# Side-chain swaps in a minibinder against a CDI immunity protein

The surface this binder covered was a patch of strands and loops where aromatic side chains lay among many aspartates and glutamates. It belongs to a CDI immunity protein domain-containing protein from Bacillales, and the binder was a helical design of 81 residues.

Target sequence: MEDKNKKLVNYYFQVLGDDRFLKVLEKLAGGEGYGIEHVWCVFAEDYEEWEEDYFGDEGIAFYFDYPAVEEDEEVIIDYETLFIYLKEITGDYIARHPENESEIEKYMNKIKERYQIKKSWKVNHLGGNQ

Starting binder: RPRSWLDYYRFRRLARKIEKAVNAAEGNEEARAEVLRLLGVLRRMVARGMVTEEDVERFYAEEGDYRAFRLIRSVYEEVRR

Structure prediction before any mutation:
């Protein structure tokens, strides 16, 4: 299940493409969802309890609608899991677009702060070596 | 309220659920009850300004299911007239 969720979230970014990558990450850092046609995401804060697709007080939902997939799919994950996925996804993006590393780091730090993620960001610091 | 990039997608997801329930409703009381429940949610979305006439027309153009479209448009017109 976790492997499937990670694959689907990765697919979301693949469908949007590298030319939309910075915009999408900026939106996520601002607590806003983003989507095109049949792939999209939405934060729990965007739903009120009366709405059909309400899924709780915290987290993010990624939706994949036919015909982007054979049958409609959804991934609902917490913010720590989102951050873990984004670390790998942004790493792959930076490998393709190293010129954007500092902008990516800015958005990843905003995401960490906004969602109160406790996981330490490890940079190669001097002194005890980071 | 200002339009969100996601407003159409939220509407479309509900509209597809309505369509599925309508298609299942013939001879099925549970499916009819589900249609009525989903239309109630739609009515509240329209009243809150979360759905536009353009959203309804776009859904029909994309899906082509006239039975669901009639119900959805009827709710829209009732609320937004």

All structures and binding effects here were computed rather than measured, so they could be mistaken. Each variant carried one swap and was compared with the baseline, meaning the best design up to that point.

## Y9->F

Binder Y9, in helix 1, packed against target G35, I36, E37 and W40 and hydrogen-bonded to the E37 backbone. With Y9->F, predicted binding was essentially unchanged from the baseline.

Phenylalanine lost the hydrogen bond and the G35 contact, which suggested that the hydroxyl was dispensable. Elsewhere, target E37 gained a salt bridge with binder R58, but also a like-charged neighbour in binder E62.

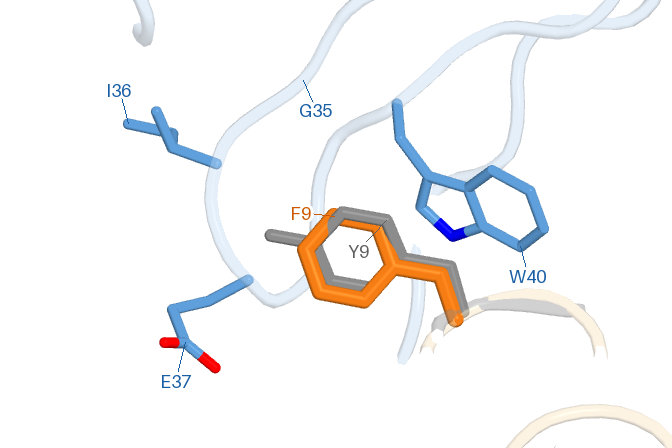
Y9->F beside target G35, I36, E37 and W40, with the old side chain gray, the new one orange and target residues blue. Only one of the repeated predictions is pictured each time, with dashes for its possible hydrogen bonds; some don't hold up in repeat predictions, and the text doesn't count them.

## E26->P

Binder E26 sat in a loop and had no lasting contact with the target. The binder was modified through E26->P, and its predicted affinity held steady. Proline made no regular contact either, and the loop apparently accommodated its rigid backbone.

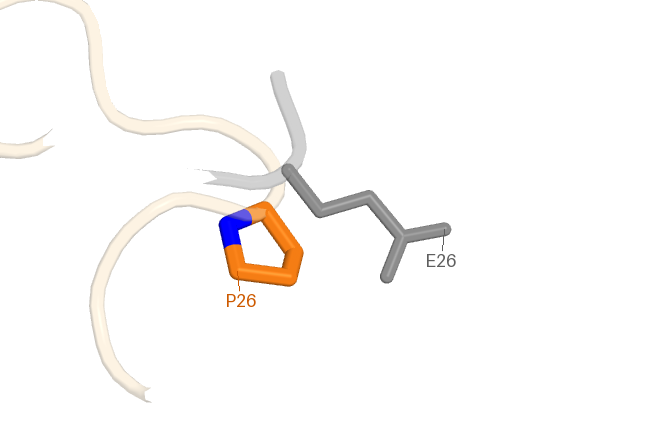
E26->P, with no target residue near enough to draw.

## R48->K

Binder R48, in helix 2, formed a salt bridge with target E48 and leaned on target W50. When R48->K went in, modelled affinity stayed about the same. Lysine kept the W50 contact without the salt bridge, so that charge pair probably contributed little.

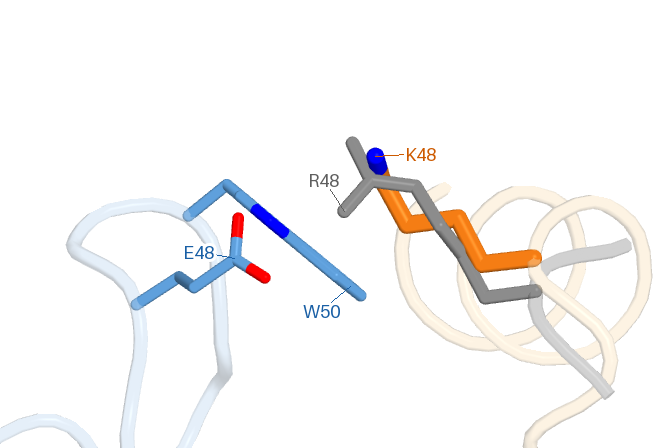
R48->K near target E48 and W50.

## L38->P

Binder L38, in helix 2, rested against target E52. The L38->P swap decreased predicted affinity.

Proline only grazed E52. Binder K20 gained a salt bridge to target D72, and binder E34 no longer crowded the like-charged E52, but these did not compensate. Proline lacks the backbone NH needed for helical hydrogen bonding, so it likely disturbed helix 2.

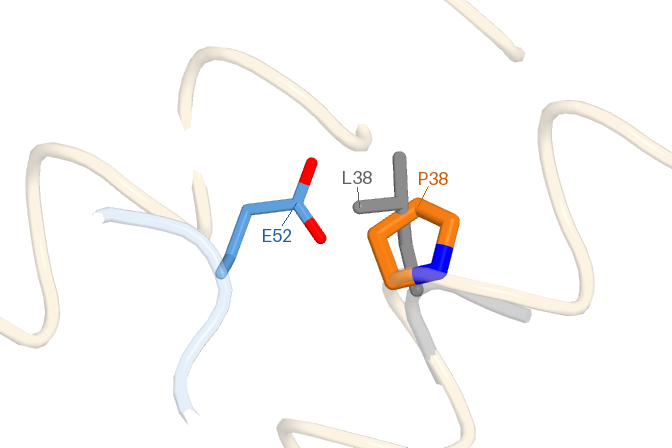
L38->P next to target E52.

## R44->K

Binder R44, also in helix 2, lay against target W50. For the R44->K variant, computed affinity stayed level with the baseline.

Lysine packed there too, plausibly because both side chains have a long hydrocarbon stem. New contacts from binder W5 to target W40 and binder K20 to target D72 brought no clear benefit.

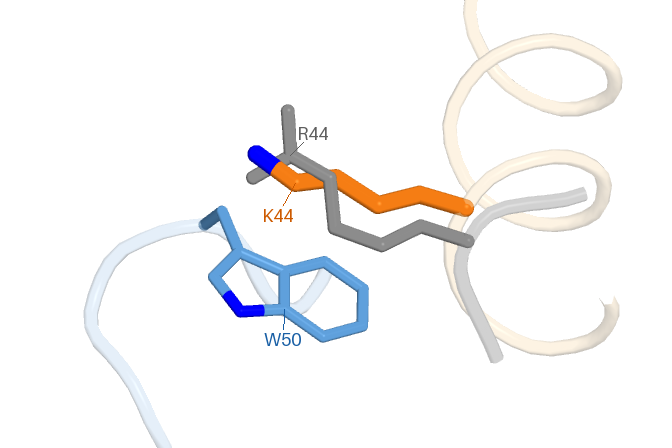
R44->K beside target W50.

## L14->Q

Binder L14, in helix 1, touched target E52. Predicted binding with L14->Q was about unchanged.

Glutamine hardly reached E52, and binder K17 lost its salt bridge to that residue, while binder K20 gained one with target D72. Either these changes offset each other or the leucine contact mattered little.

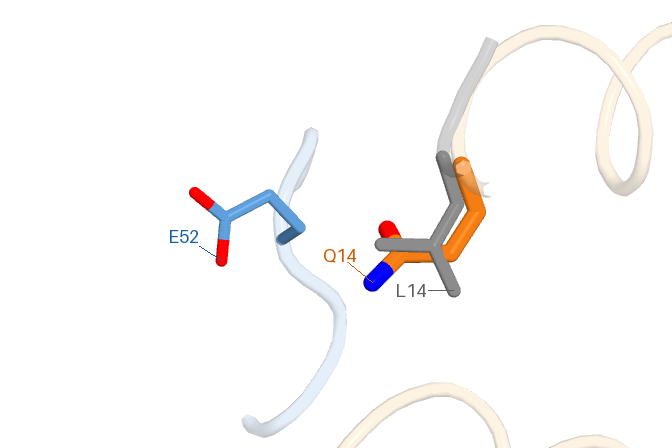
L14->Q near target E52.

## R48->L

The baseline still had binder R48 pairing with target E48 and packing on target W50. After R48->L, expected affinity held steady.

Leucine kept only the packing, suggesting that this position did not need a charge. Elsewhere, binder R13 bridged to target D65, and binder E62 came close to the like-charged target E37.

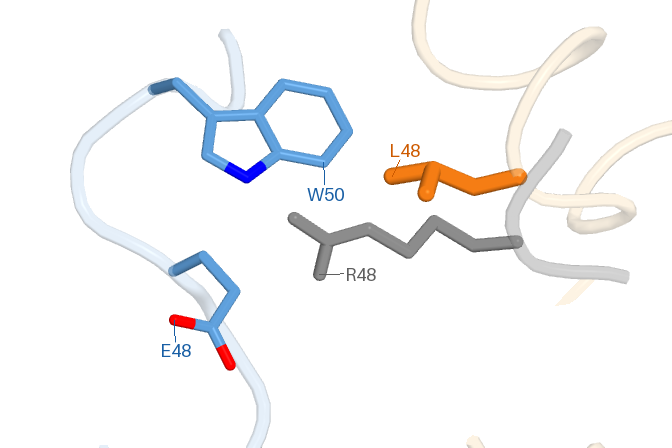
R48->L with target E48 and W50.

## M50->F

Binder M50, in the loop after helix 2, packed against target W50. When M50->F was introduced, predicted affinity held. Phenylalanine met the same tryptophan, and binder R13 gained a salt bridge with target D65. A ring seemingly offered no more here than methionine's flexible hydrophobic chain.

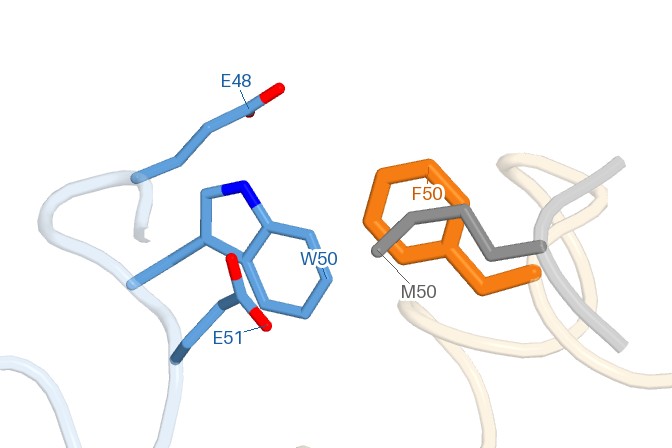
M50->F near target E48, W50 and E51.

## Y9->L

The baseline was still the starting design, with binder Y9 against target G35, I36, E37 and W40 and hydrogen-bonded to the E37 backbone. The Y9->L swap increased predicted affinity, and this variant became the baseline.

Leucine packed only on W40, so added contacts could not explain the gain. Phenylalanine had also dropped the hydroxyl, without benefit, so perhaps a smaller, non-aromatic side chain let helix 1 seat more comfortably.

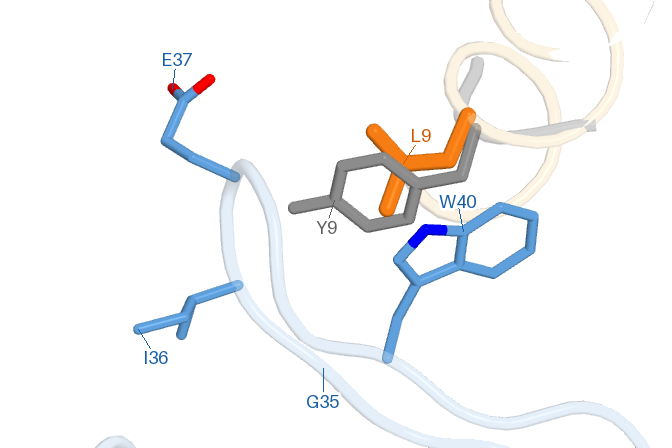
Y9->L beside target G35, I36, E37 and W40.

## L6->F

In the new baseline, binder L6 in helix 1 touched target G33 and W40. For the L6->F variant, modelled affinity stayed level.

Phenylalanine also reached target V42 and D46, and binder W5 picked up target G33 and W40, but binder R10 came off W40. The larger ring may have redistributed the packing without improving it.

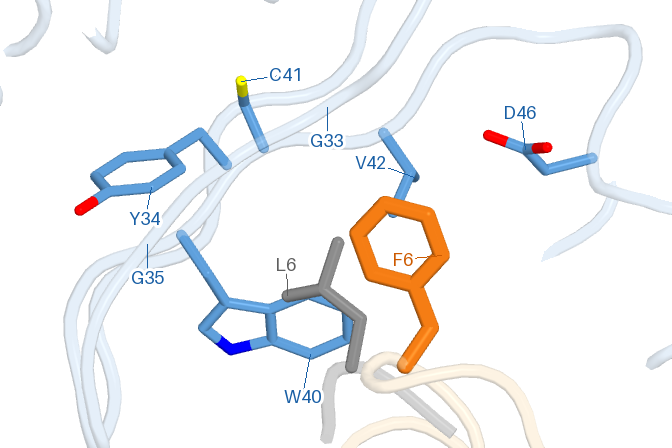
L6->F among target residues including G33, W40, V42 and D46.

## R48->K with L9 in place

Binder R48 had kept its salt bridge to target E48 and its contact with target W50. With R48->K, predicted binding was about the same as the baseline's. Lysine again retained only W50, so the bridge looked optional in this background too.

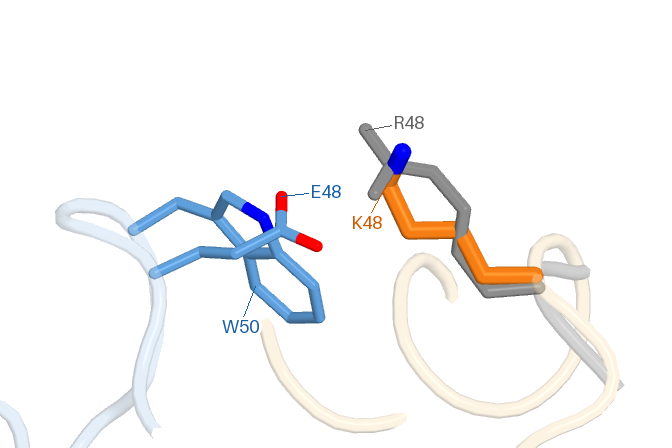
R48->K alongside target E48 and W50.

## L38->Q

Binder L38 still packed against target E52. The binder was changed through L38->Q, and its computed affinity held steady.

Glutamine made only a glancing contact with E52, while binder V41 now packed against it. Glutamine suits a helix and proline does not, which supported backbone disruption as the likelier cause of the earlier drop.

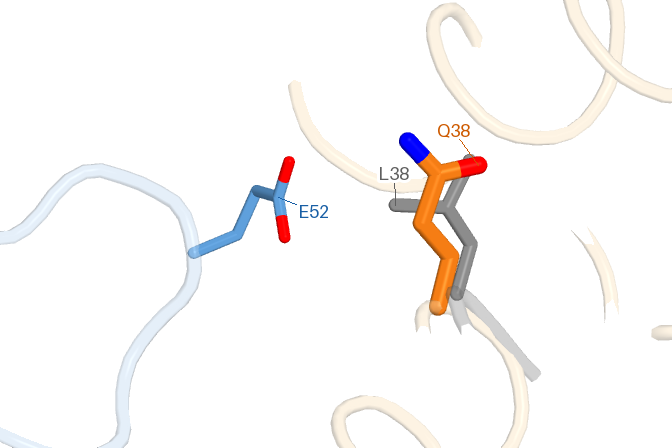
L38->Q beside target E52.

## R10->K

Binder R10, in helix 1, packed on target W40, D46 and Y47, hydrogen-bonded to the D46 backbone and formed a salt bridge with target E51. When R10->K went in, predicted affinity rose, and the swap joined Y9->L in the baseline.

Lysine kept the hydrogen bond, the salt bridge and the Y47 contact, but stopped packing on W40 and D46. Binder L6 shifted from target G33 to target V42 and D46, and binder W5 took up G33. The slimmer cation may have let its neighbours settle better while preserving the polar links.

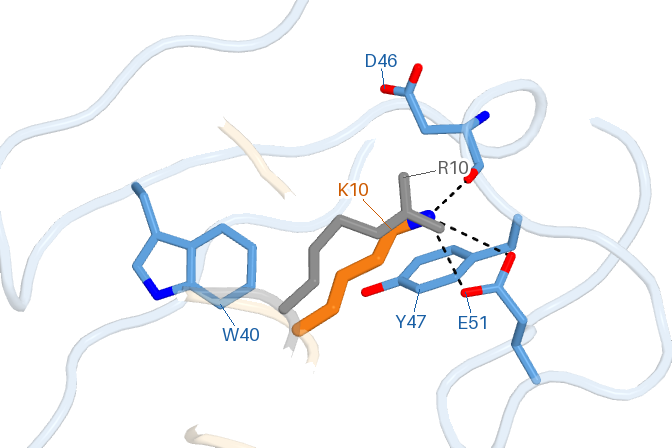
R10->K with target W40, D46, Y47 and E51.

## R48->Q

Binder R48 continued to contact target E48 and W50. The R48->Q swap did not appreciably alter predicted affinity. Like lysine and leucine, glutamine lay on W50 with no salt bridge, so the position appeared to accept quite different chemistries.

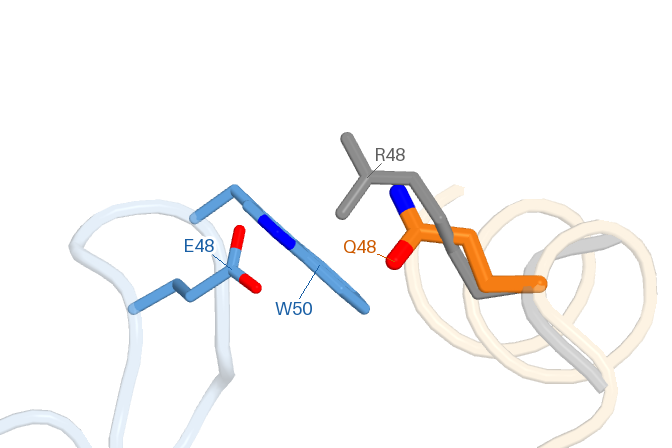
R48->Q near target E48 and W50.

## R48->K with L9 and K10 in place

Here too, binder R48 started out paired with target E48 and resting on target W50. For this R48->K variant, expected affinity stayed level. Only the W50 contact remained, and the success of lysine at binder position 10 evidently did not make it a general upgrade on arginine.

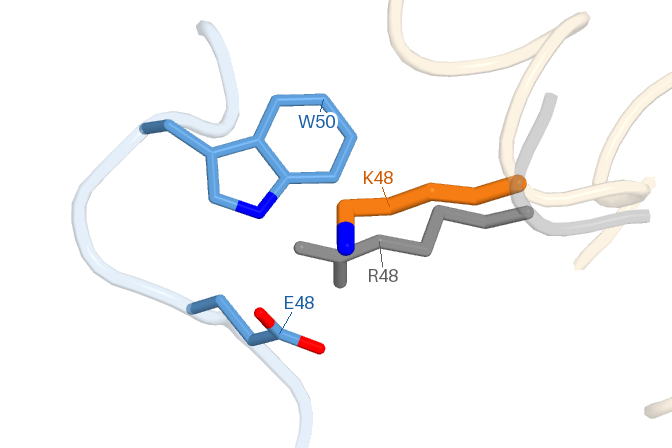
R48->K next to target E48 and W50.

## R12->E

Binder R12, in helix 1, formed salt bridges with target E37 and D65, and hydrogen-bonded to target H38 and the E37 backbone. With R12->E, predicted binding weakened relative to the baseline.

Glutamate held no stable contact with the target. Losing that network was the likely cost, possibly compounded by placing a negative charge near acidic residues.

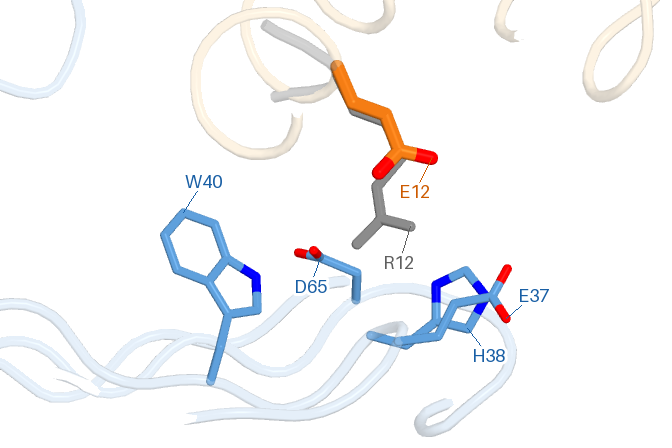
R12->E near target E37, H38, W40 and D65.

## R58->H

Binder R58, in helix 3, formed a salt bridge with target E37 in this baseline. The binder was modified through R58->H, and its modelled affinity fell.

Histidine, shorter and mostly uncharged at neutral pH, probably could not sustain the pairing, and it made no persistent target contact. A new bridge from binder K20 to target D72 did not make up the loss.

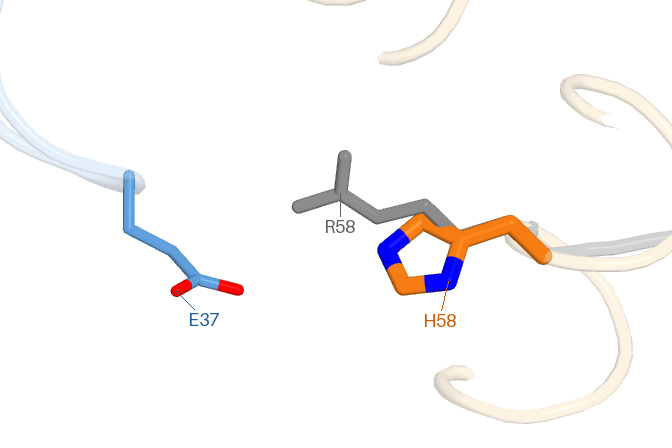
R58->H near target E37.

## R12->T

Binder R12 still tied together target E37, H38 and D65. When R12->T was introduced, predicted affinity fell.

Threonine made no lasting target contact. Since a neutral replacement also did harm, repulsion alone was an unlikely explanation for the glutamate result. Arginine's reach, charge and hydrogen bonding seemed to be what mattered.

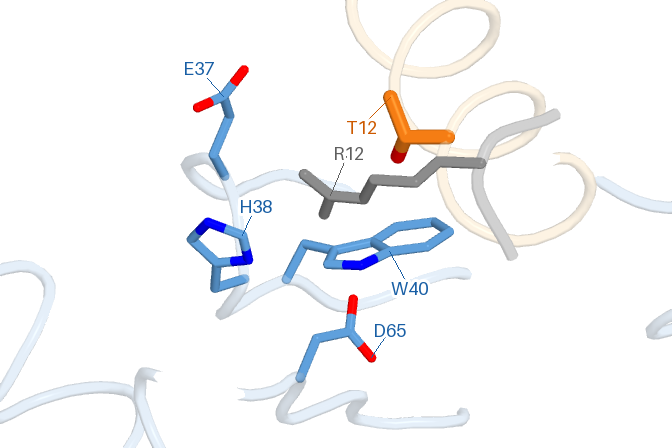
R12->T near target E37, H38, W40 and D65.

## The resulting design

The best design carried Y9->L and R10->K. It was predicted to bind far better than the start, and its interface was modelled with confidence.

Final binder: RPRSWLDYLKFRRLARKIEKAVNAAEGNEEARAEVLRLLGVLRRMVARGMVTEEDVERFYAEEGDYRAFRLIRSVYEEVRR

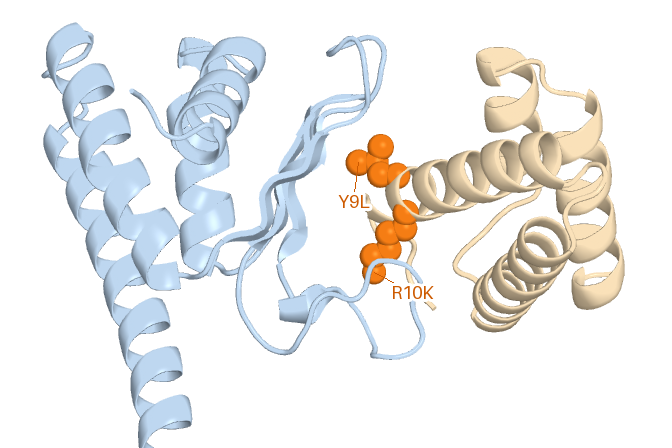
The whole final complex, with the target pale blue, the binder pale orange and the side chains that differ from the start as orange spheres.

## What this target wants from a binder

The predictions favored positive side chains facing the target's acidic residues. The clearest cases were binder R12, spanning target E37, H38 and D65, and binder R58, also paired with E37. Other salt bridges ran from binder R13 to target D53, D65 and E74, from R16 to target D72, from K17 to target E52 and D53, and from R37 to target E52, though those binder positions were never swapped.

Around target W40, the predictions favored modest bulk. Leucine beat tyrosine at binder position 9, where phenylalanine gained nothing. Lysine beat arginine at position 10 while still engaging target D46, Y47 and E51. Binder W5 and L6 completed the packing, and enlarging L6 did not help.

Target W50 was covered by binder V41, R44, M45, R48 and M50. The swaps tried at 44, 48 and 50 all kept that contact and were tolerated, suggesting that a side chain able to lie on the ring was enough. Binder positions 14 and 38 accepted glutamine.

The predictions argued against proline within helix 2, and against trading the arginines at binder positions 12 and 58 for shorter side chains without a dependable positive charge. Extra contacts alone were a poor guide to predicted affinity.